Mutating a minibinder against a Pseudomonas winged helix-turn-helix protein

The target is a winged helix-turn-helix domain-containing protein from an unclassified Pseudomonas.

Target sequence: MPKLQTWTLNKPQRLLSNNLTTISLTRMECLVLELLTSSEERVVSNESIFIKLNKHPDSYKGLPMCLSRLQAKFKKLTKGDNLLRSVRNRGYCLTQAINPE

Starting binder: NKALRLFYSKFLSEKFSDVRKKILKQAKKMGLSEKELYKKMEEFVEIMGYEAEDVKRQAKIILMNFFEFLENEAANQ

Predicted structure:
């Protein structure tokens, strides 16, 4: 049975933490997690993420890299756990439980 | 690379000597030379995507994250 650790997102300090680990987030990583955590829908579209980041999809090509970096960061600091995944033709969803602080 | 140079500076700062000791103890346990340790710092900063602003703002936490990065590499990876 997989166990989801509950994480807390501290937006002012840009920290993602549980009882064992506190992860420092970049500004853009924090914005993405805020959106994914606060969304009522489980899967958040790329368009919603572009709006949250205040980026235009025609000129900003960094979203896949940003999300890949955030995933790599989480994996490296939690011994390989996943934080998010893509959902084909829909967007992205969290694979961890995150509560706002 | 401003972020990396600032990260090196924070690592060497007396302000962060406690976390530096944790990092050095972990590096010794892993058999890393000084050159290899600094290479791991470069890899860490690149993978994590930190910029100079991040390092200025959160130096202690980022140094602890580097310690955890090393610890996790040693454990099962």
């Amino acid at each position: 049975m997989p166990k989801l650790q509950t994480w807390t997102l501290n937006k002012p300090q840009r920290l993602l933490s549980n009882n064992l680990t506190t992860i420092s987030l970049t500004r853009m990583e924090c914005l993405v997690l805020e959106l994914l955590t606060s969304s009522e829908e489980r899967v958040v579209s790329n368009e919603s993420i572009f709006i949250k980041l205040n980026k235009h999809p025609d000129s900003y090509k960094g979203l896949p890299m940003c999300l890949s970096r955030l995933q790599a960061k989480f994996k490296k600091l939690t011994k390989g756990d996943n934080l998010l995944r893509s959902v084909r033709n829909r967007g992205y969803c969290l694979t961890q439980a995150i509560n706002p602080e | 690379n401003k972020a990396l140079r600032l990260f090196y500076s924070k690592f060497l700062s007396e302000k962060f000597s406690d976390v530096r000791k944790k990092i050095l103890k972990q590096a010794k346990k892993m058999g890393l030379s000084e050159k290899e340790l600094y290479k791991k710092m470069e890899e860490f900063v690149e993978i994590m995507g930190y910029e100079a602003e991040d390092v200025k703002r959160q130096a202690k936490i980022i140094l602890m994250n580097f310690f955890e990065f090393l610890e996790n590499e040693a454990a099962n990876q």

All structures here, and every gain or loss of binding, are computed rather than measured.

Trial 1 makes the binder mutations E46V+Q58V. E46 grazes target R69, and Q58, in a loop, hydrogen-bonds to the backbone of target Q13. With both in place, predicted binding falls sharply below that of the starting design, which remains the reference. No reliable pose emerges. Valine's side chain cannot hydrogen-bond, which may matter at 58, but either mutation could be responsible.

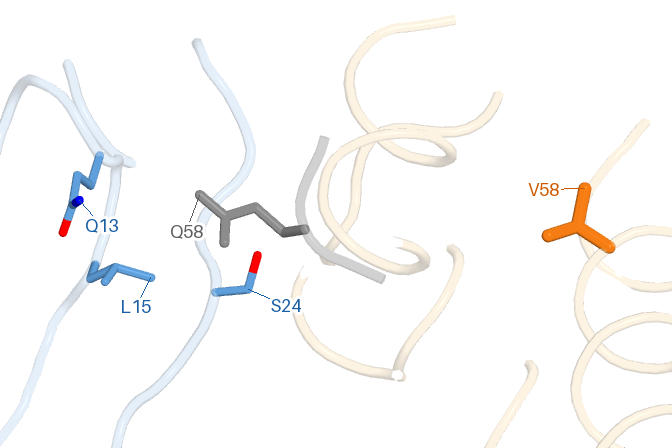
Q58V overlaid on the reference pose near target Q13, L15 and S24, with the old side chain gray, the new one orange and target residues blue. Throughout, dashed lines are the polar contacts of just the one model drawn; the text follows the consensus of the predictions, so the two can differ.

Trial 2 is D54E+I61Y+I62M+N65R. D54 brushes the target. On helix 5, I61 rests against target L15 and S24, I62 against S24, and N65 hydrogen-bonds to the backbone of target T22 and S24. In the prediction, the set appears to compromise binding severely. The binder finds no dependable placement, perhaps because tyrosine and arginine crowd this target strand.

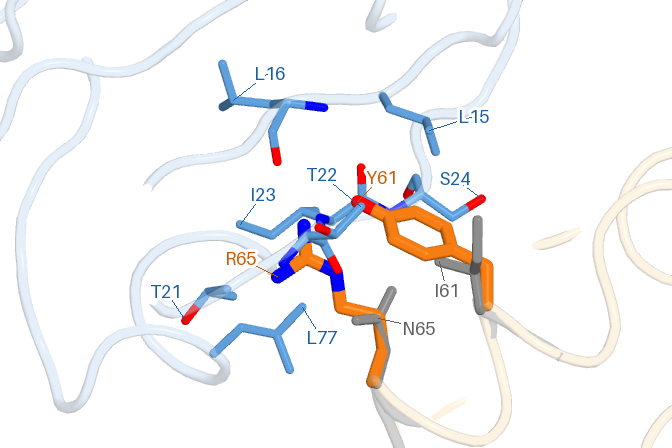
N65R and I61Y overlaid on the reference pose near target L15, T22, S24 and L77.

Trial 3 is Y50A. This loop tyrosine hydrogen-bonds to the backbone of target S24 and lies against S24 and K73. Upon mutation, the modelled complex forms less readily. Alanine only skims target T26, neighboring contacts rearrange, and binder E53 loses its salt bridge to target R14. Tyrosine probably supplies both reach and a polar anchor.

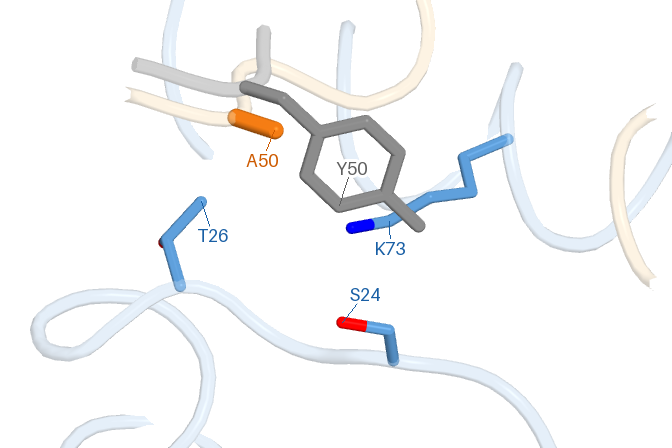
Y50A with target S24, T26 and K73.

Trial 4 is K56E, at a helix 4 position with no lasting target contact. With it in place, predicted binding rises, and this design becomes the reference. Glutamate makes no lasting contact either, so contacts do not explain the gain. Added negative charge may suit a site rich in arginine and lysine.

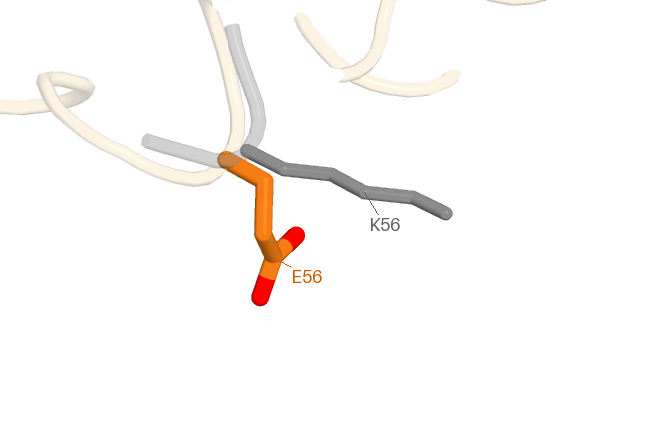
K56E, with no target residue near enough to draw.

Trial 5 is D54I+R57H+E68K+N72K. D54 leans on target T26, R57 and N72 hydrogen-bond to the backbones of target P12 and K76 respectively, and E68 makes only glancing contact. As computed, the combination appears to weaken binding greatly. No convincing pose results. Lost hydrogen bonds or extra positive charge near a basic surface could each contribute.

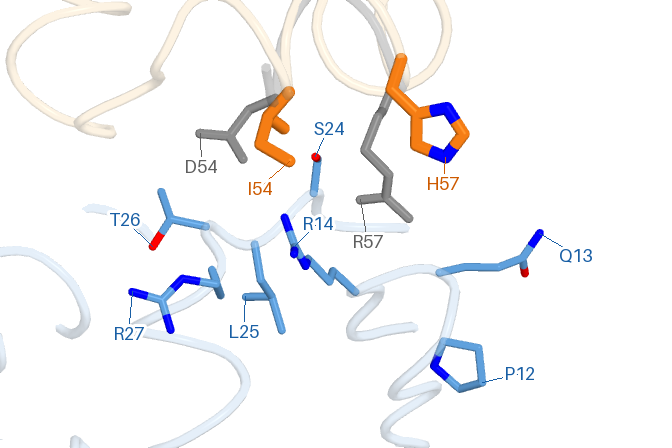
R57H and D54I overlaid on the reference pose near target P12, R14 and T26.

Trial 6 is G49H, in the loop after helix 3, where glycine just reaches target T26. Upon this change, the complex is predicted to form less readily. Histidine touches and hydrogen-bonds to target R69, while binder R57 stops leaning on target R14. The loop may need glycine's flexibility more than it benefits from a new contact.

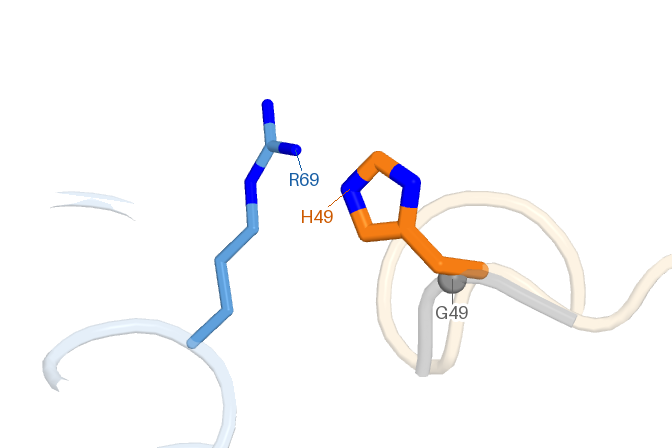
G49H with target R69.

Trial 7 is G49A+E53H, changing the same glycine and the helix 4 glutamate that forms a salt bridge with target R14. With the pair in place, predicted binding drops steeply, and no pose can be trusted. Histidine lacks the negative charge for that bridge, and alanine may strain the loop, but the effects are not separated.

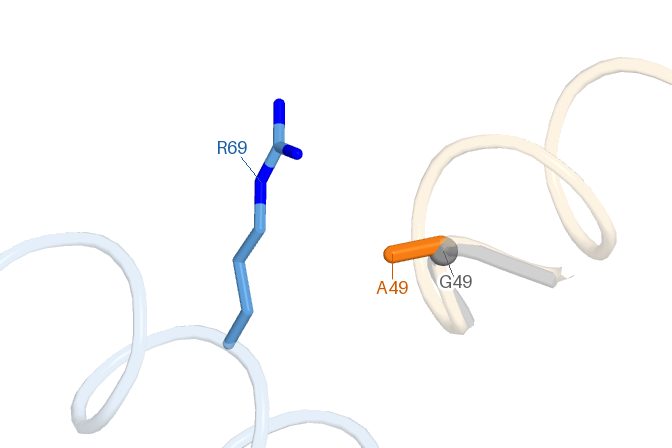
G49A overlaid on the reference pose near target R69.

Trial 8 is R57E+N65L. R57 bonds to the backbone of target P12 and lies against the like-charged target R14, while N65 bonds to the target strand. The calculation suggests that the pair badly compromises binding. E57 gains a salt bridge to R14, but L65 hardly meets the strand, the binder shifts, and its Y50 loses the bond to target S24. An attractive charge pair apparently cannot make up for the lost backbone bonds.

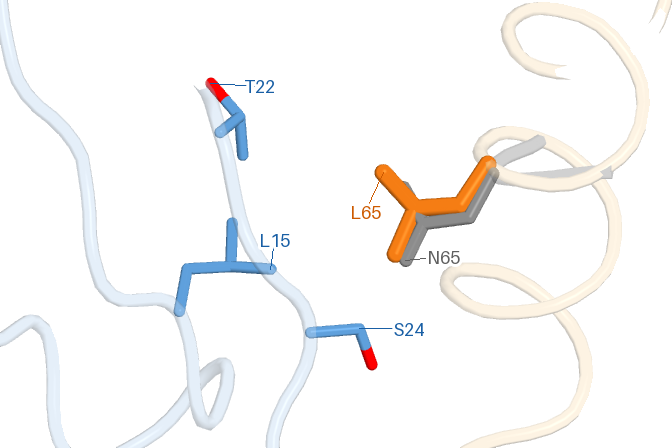
N65L near target L15, T22 and S24, with the old binder laid onto the new pose.

Trial 9 is I61A+F69L, both on helix 5. I61 nestles against target L15, T22 and S24, and F69 against target K76. Upon these mutations, the modelled complex forms far less readily. Both smaller side chains keep only faint contact, although binder Q58 gains backbone hydrogen bonds. Lost nonpolar packing is the likely cost.

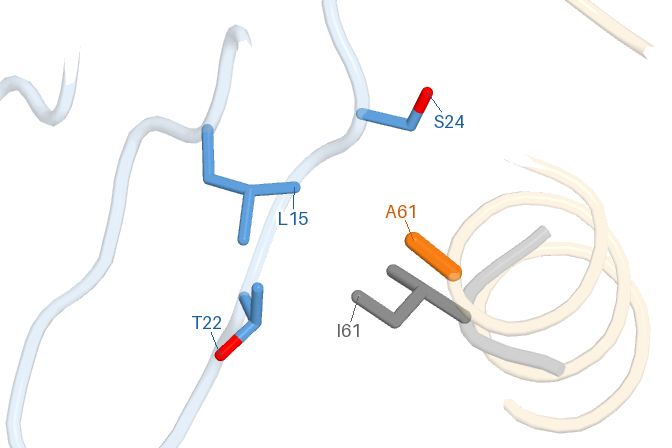
I61A with target L15, T22 and S24.

Trial 10 is A52E+Q58N. A52, on helix 4, has no persistent target contact, and Q58 bonds to the backbone of target Q13. With both in place, predicted binding rises, and they join K56E in the reference. The shorter N58 keeps the Q13 bond and adds one to target S24, while E52 stays out of steady contact. The new bond, the negative charge or both may help.

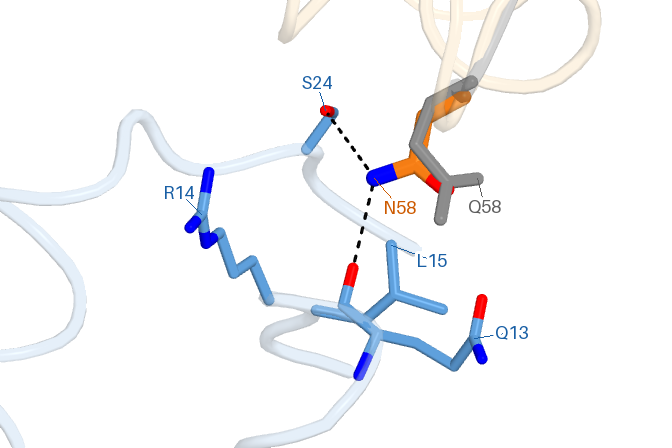
Q58N with target Q13, R14, L15 and S24.

Trial 11 is N65A. Besides bonding to the backbone of target T22 and S24, the asparagine rests on target L77. In the model, this mutation appears to compromise binding severely, and the binder has no reliable pose. An amide can both donate and accept hydrogen bonds along an exposed strand, and alanine's methyl group can do neither, which probably explains the loss.

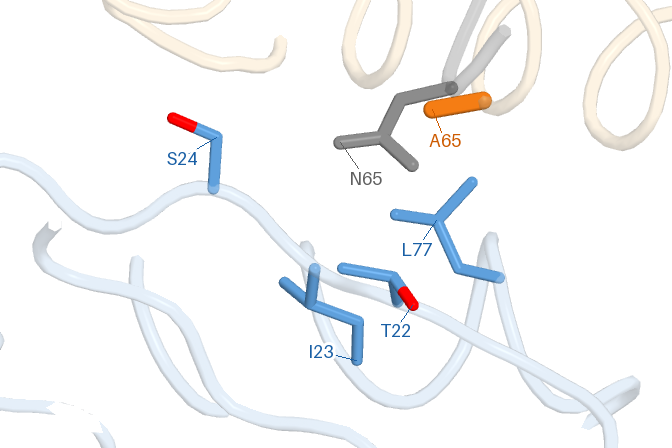
N65A with target T22, I23, S24 and L77.

Trial 12 is M48L+E53D+N65S+F69Y. M48, on helix 3, lies against target K73, K76 and L77; E53 pairs with target R14, N65 holds the strand, and F69 meets K76. Upon these changes, the complex is expected to form much less readily. L48, D53 and Y69 keep broadly similar contacts, but S65 retains only L77. Serine's short reach is the leading suspect, though it is not tested alone.

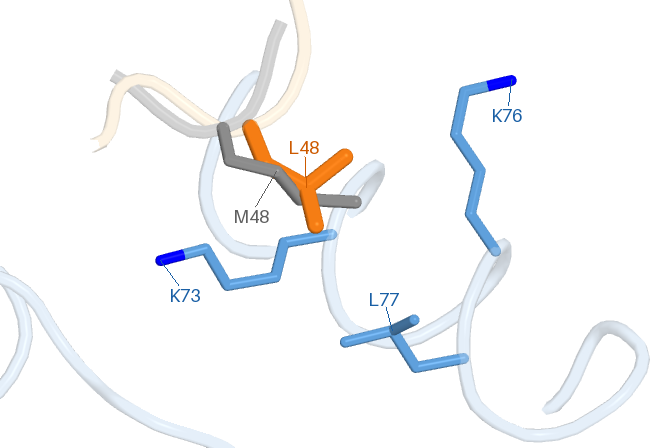
M48L with target K73, K76 and L77.

Trial 13 is G49W+F69E. G49 lightly touches target T26 and R69, and F69 lies along target K76. With these in place, predicted binding falls sharply, leaving no credible pose. Tryptophan may not fit the loop, and glutamate, despite its complementary charge, may be a poor substitute for a ring against lysine's hydrocarbon stem.

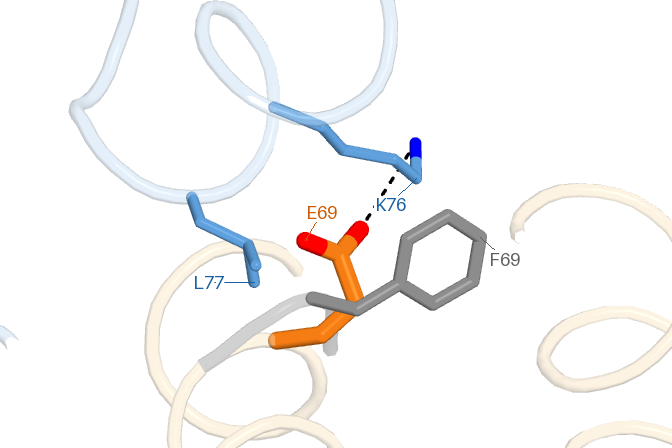
F69E with target K76 and L77.

Trial 14 is V45F+A59G+K60D+E68K. The first three positions have no steady hold on the target, and E68 skims target T21, T22, K76 and L77. As computed, the set appears to boost binding, and all four enter the reference. K68 settles against L77 and F45 grazes target R69, although binder D54 loses a salt bridge to target R14 and N58 its bond to target S24. New packing or the charge at 60 may help, but no single mutation can be credited.

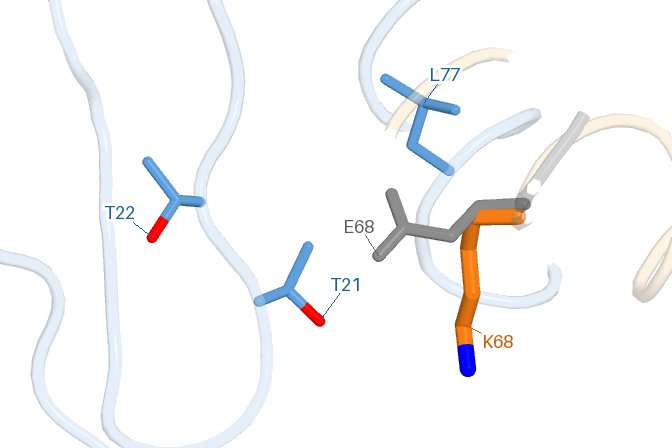
E68K with target T21, T22 and L77.

Trial 15 is Y50R+F69L. Y50 touches and hydrogen-bonds to both target S24 and K73, and F69 rests on target K76. Upon mutation, the modelled complex forms far less readily. R50 bonds to the backbone of target S24 and L25 but brings positive charge close to K73, while L69 still meets K76. Repulsion and the loss of aromatic surface are both plausible causes.

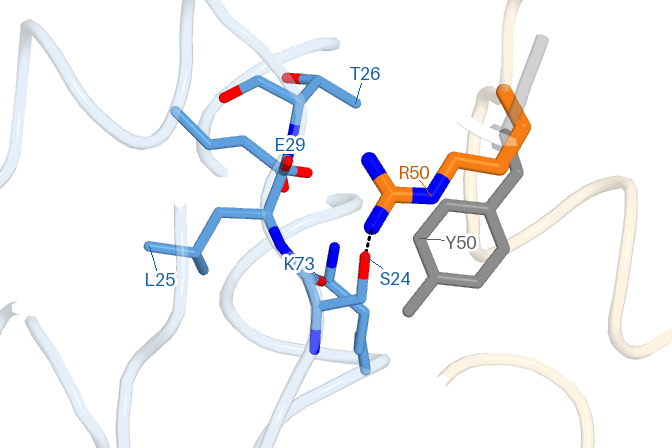
Y50R with target S24, L25, T26 and K73.

Trial 16 is E46Q+R57M+K68R+F69Y. The backbone of E46 bonds to target R69, R57 engages target P12 and R14, and K68 and F69 rest on target L77 and K76 respectively. With all four in place, predicted binding stays about level, and the reference is unchanged. The R69 and P12 bonds go, but packing at 57, 68 and 69 persists and binder D54 regains its bridge to R14. Gains and losses may cancel.

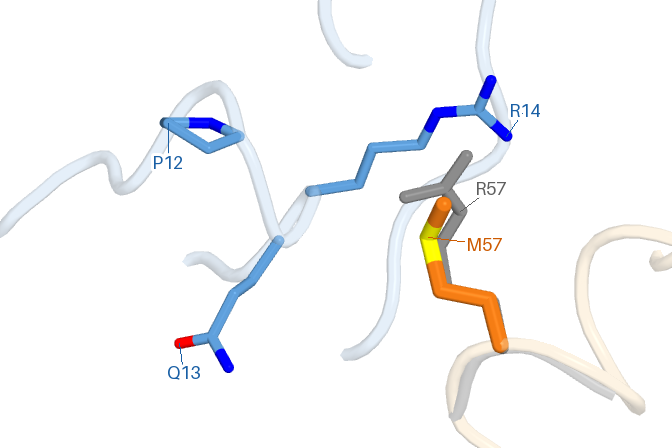
R57M with target P12, Q13 and R14.

Trial 17 is N65L alone, replacing the amide that bonds to the backbone of target T22 and S24. In the prediction, it appears to weaken binding greatly. Leucine fits against target I23, S24 and L77 without those bonds, and binder I61 and K68 lose some packing. Since leucine is close to asparagine in size, filling the space seems insufficient.

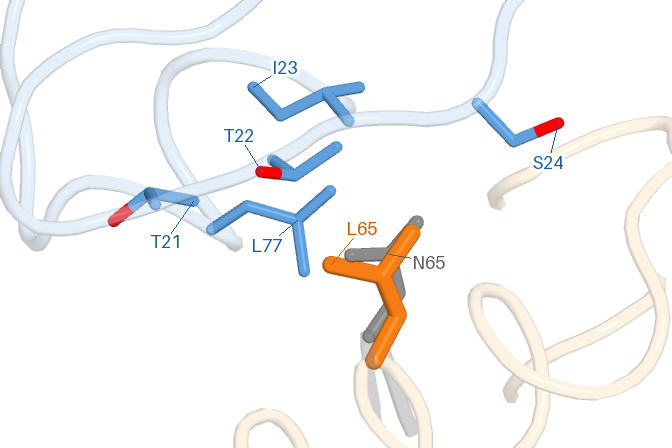
N65L with target T22, I23, S24 and L77.

Trial 18 is N58Q+I61S. N58 bonds to the backbone of target Q13, and I61 covers target L15, T22 and S24. Upon these mutations, the complex is predicted to form less readily. Q58 makes only light contacts, S61 hydrogen-bonds to S24, and binder I62 no longer rests on S24. The new polar contact probably does not repay the lost packing, though reverting position 58 may also cost something.

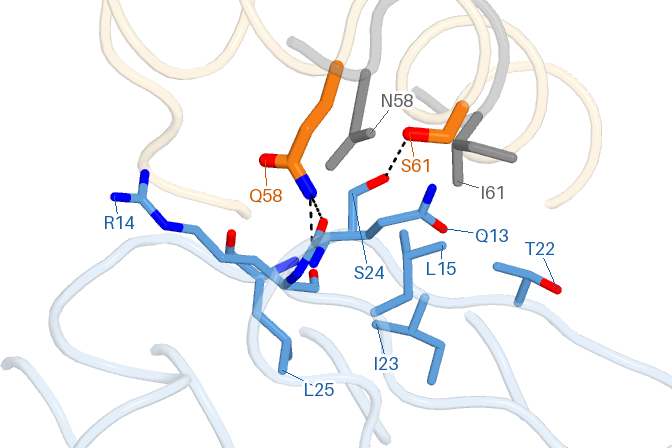
N58Q and I61S with target Q13, L15, T22 and S24.

The best design overall is the reference from trial 14, carrying V45F+A52E+K56E+Q58N+A59G+K60D+E68K. It is predicted to bind far better than the starting design, with a confidently modelled interface.

Final binder: NKALRLFYSKFLSEKFSDVRKKILKQAKKMGLSEKELYKKMEEFFEIMGYEEEDVERNGDIILMNFFKFLENEAANQ

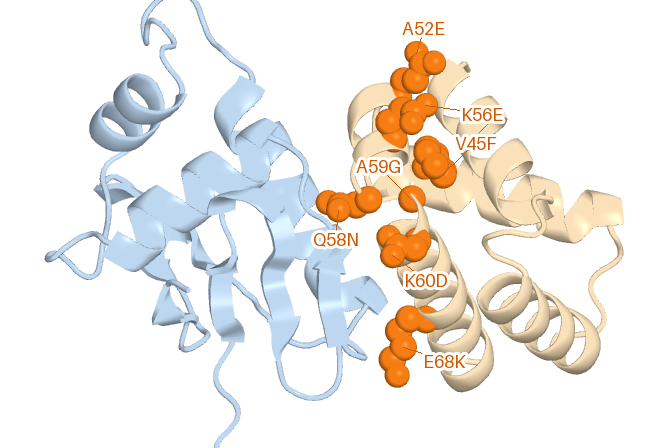
The final complex, with the target pale blue, the binder pale orange and side chains that differ from the start as orange spheres.

The predictions favor a binder that hydrogen-bonds to the target backbone at T22 and S24 and surrounds those bonds with close packing. Single mutations give the firmest evidence: the binder does best with asparagine at 65, tyrosine at 50 and glycine at 49.

Combined mutations suggest, less directly, a branched nonpolar residue at binder position 61 against target L15, an amide at 58 for the backbone of target Q13, an acid at 53 for target R14, and an aromatic ring at 69 along target K76. Binder M48 and K68 add contact with target L77. Every improving step also introduces an acidic residue outside the direct contacts, at 56, 52 or 60, although only K56E is tested alone.

The predictions argue against replacing binder N65, enlarging G49 or trimming Y50, and more tentatively against shrinking I61 or placing positive charge beside target K73. They also disfavor gaining a hydrogen bond or salt bridge at the expense of the existing hold on the target strand.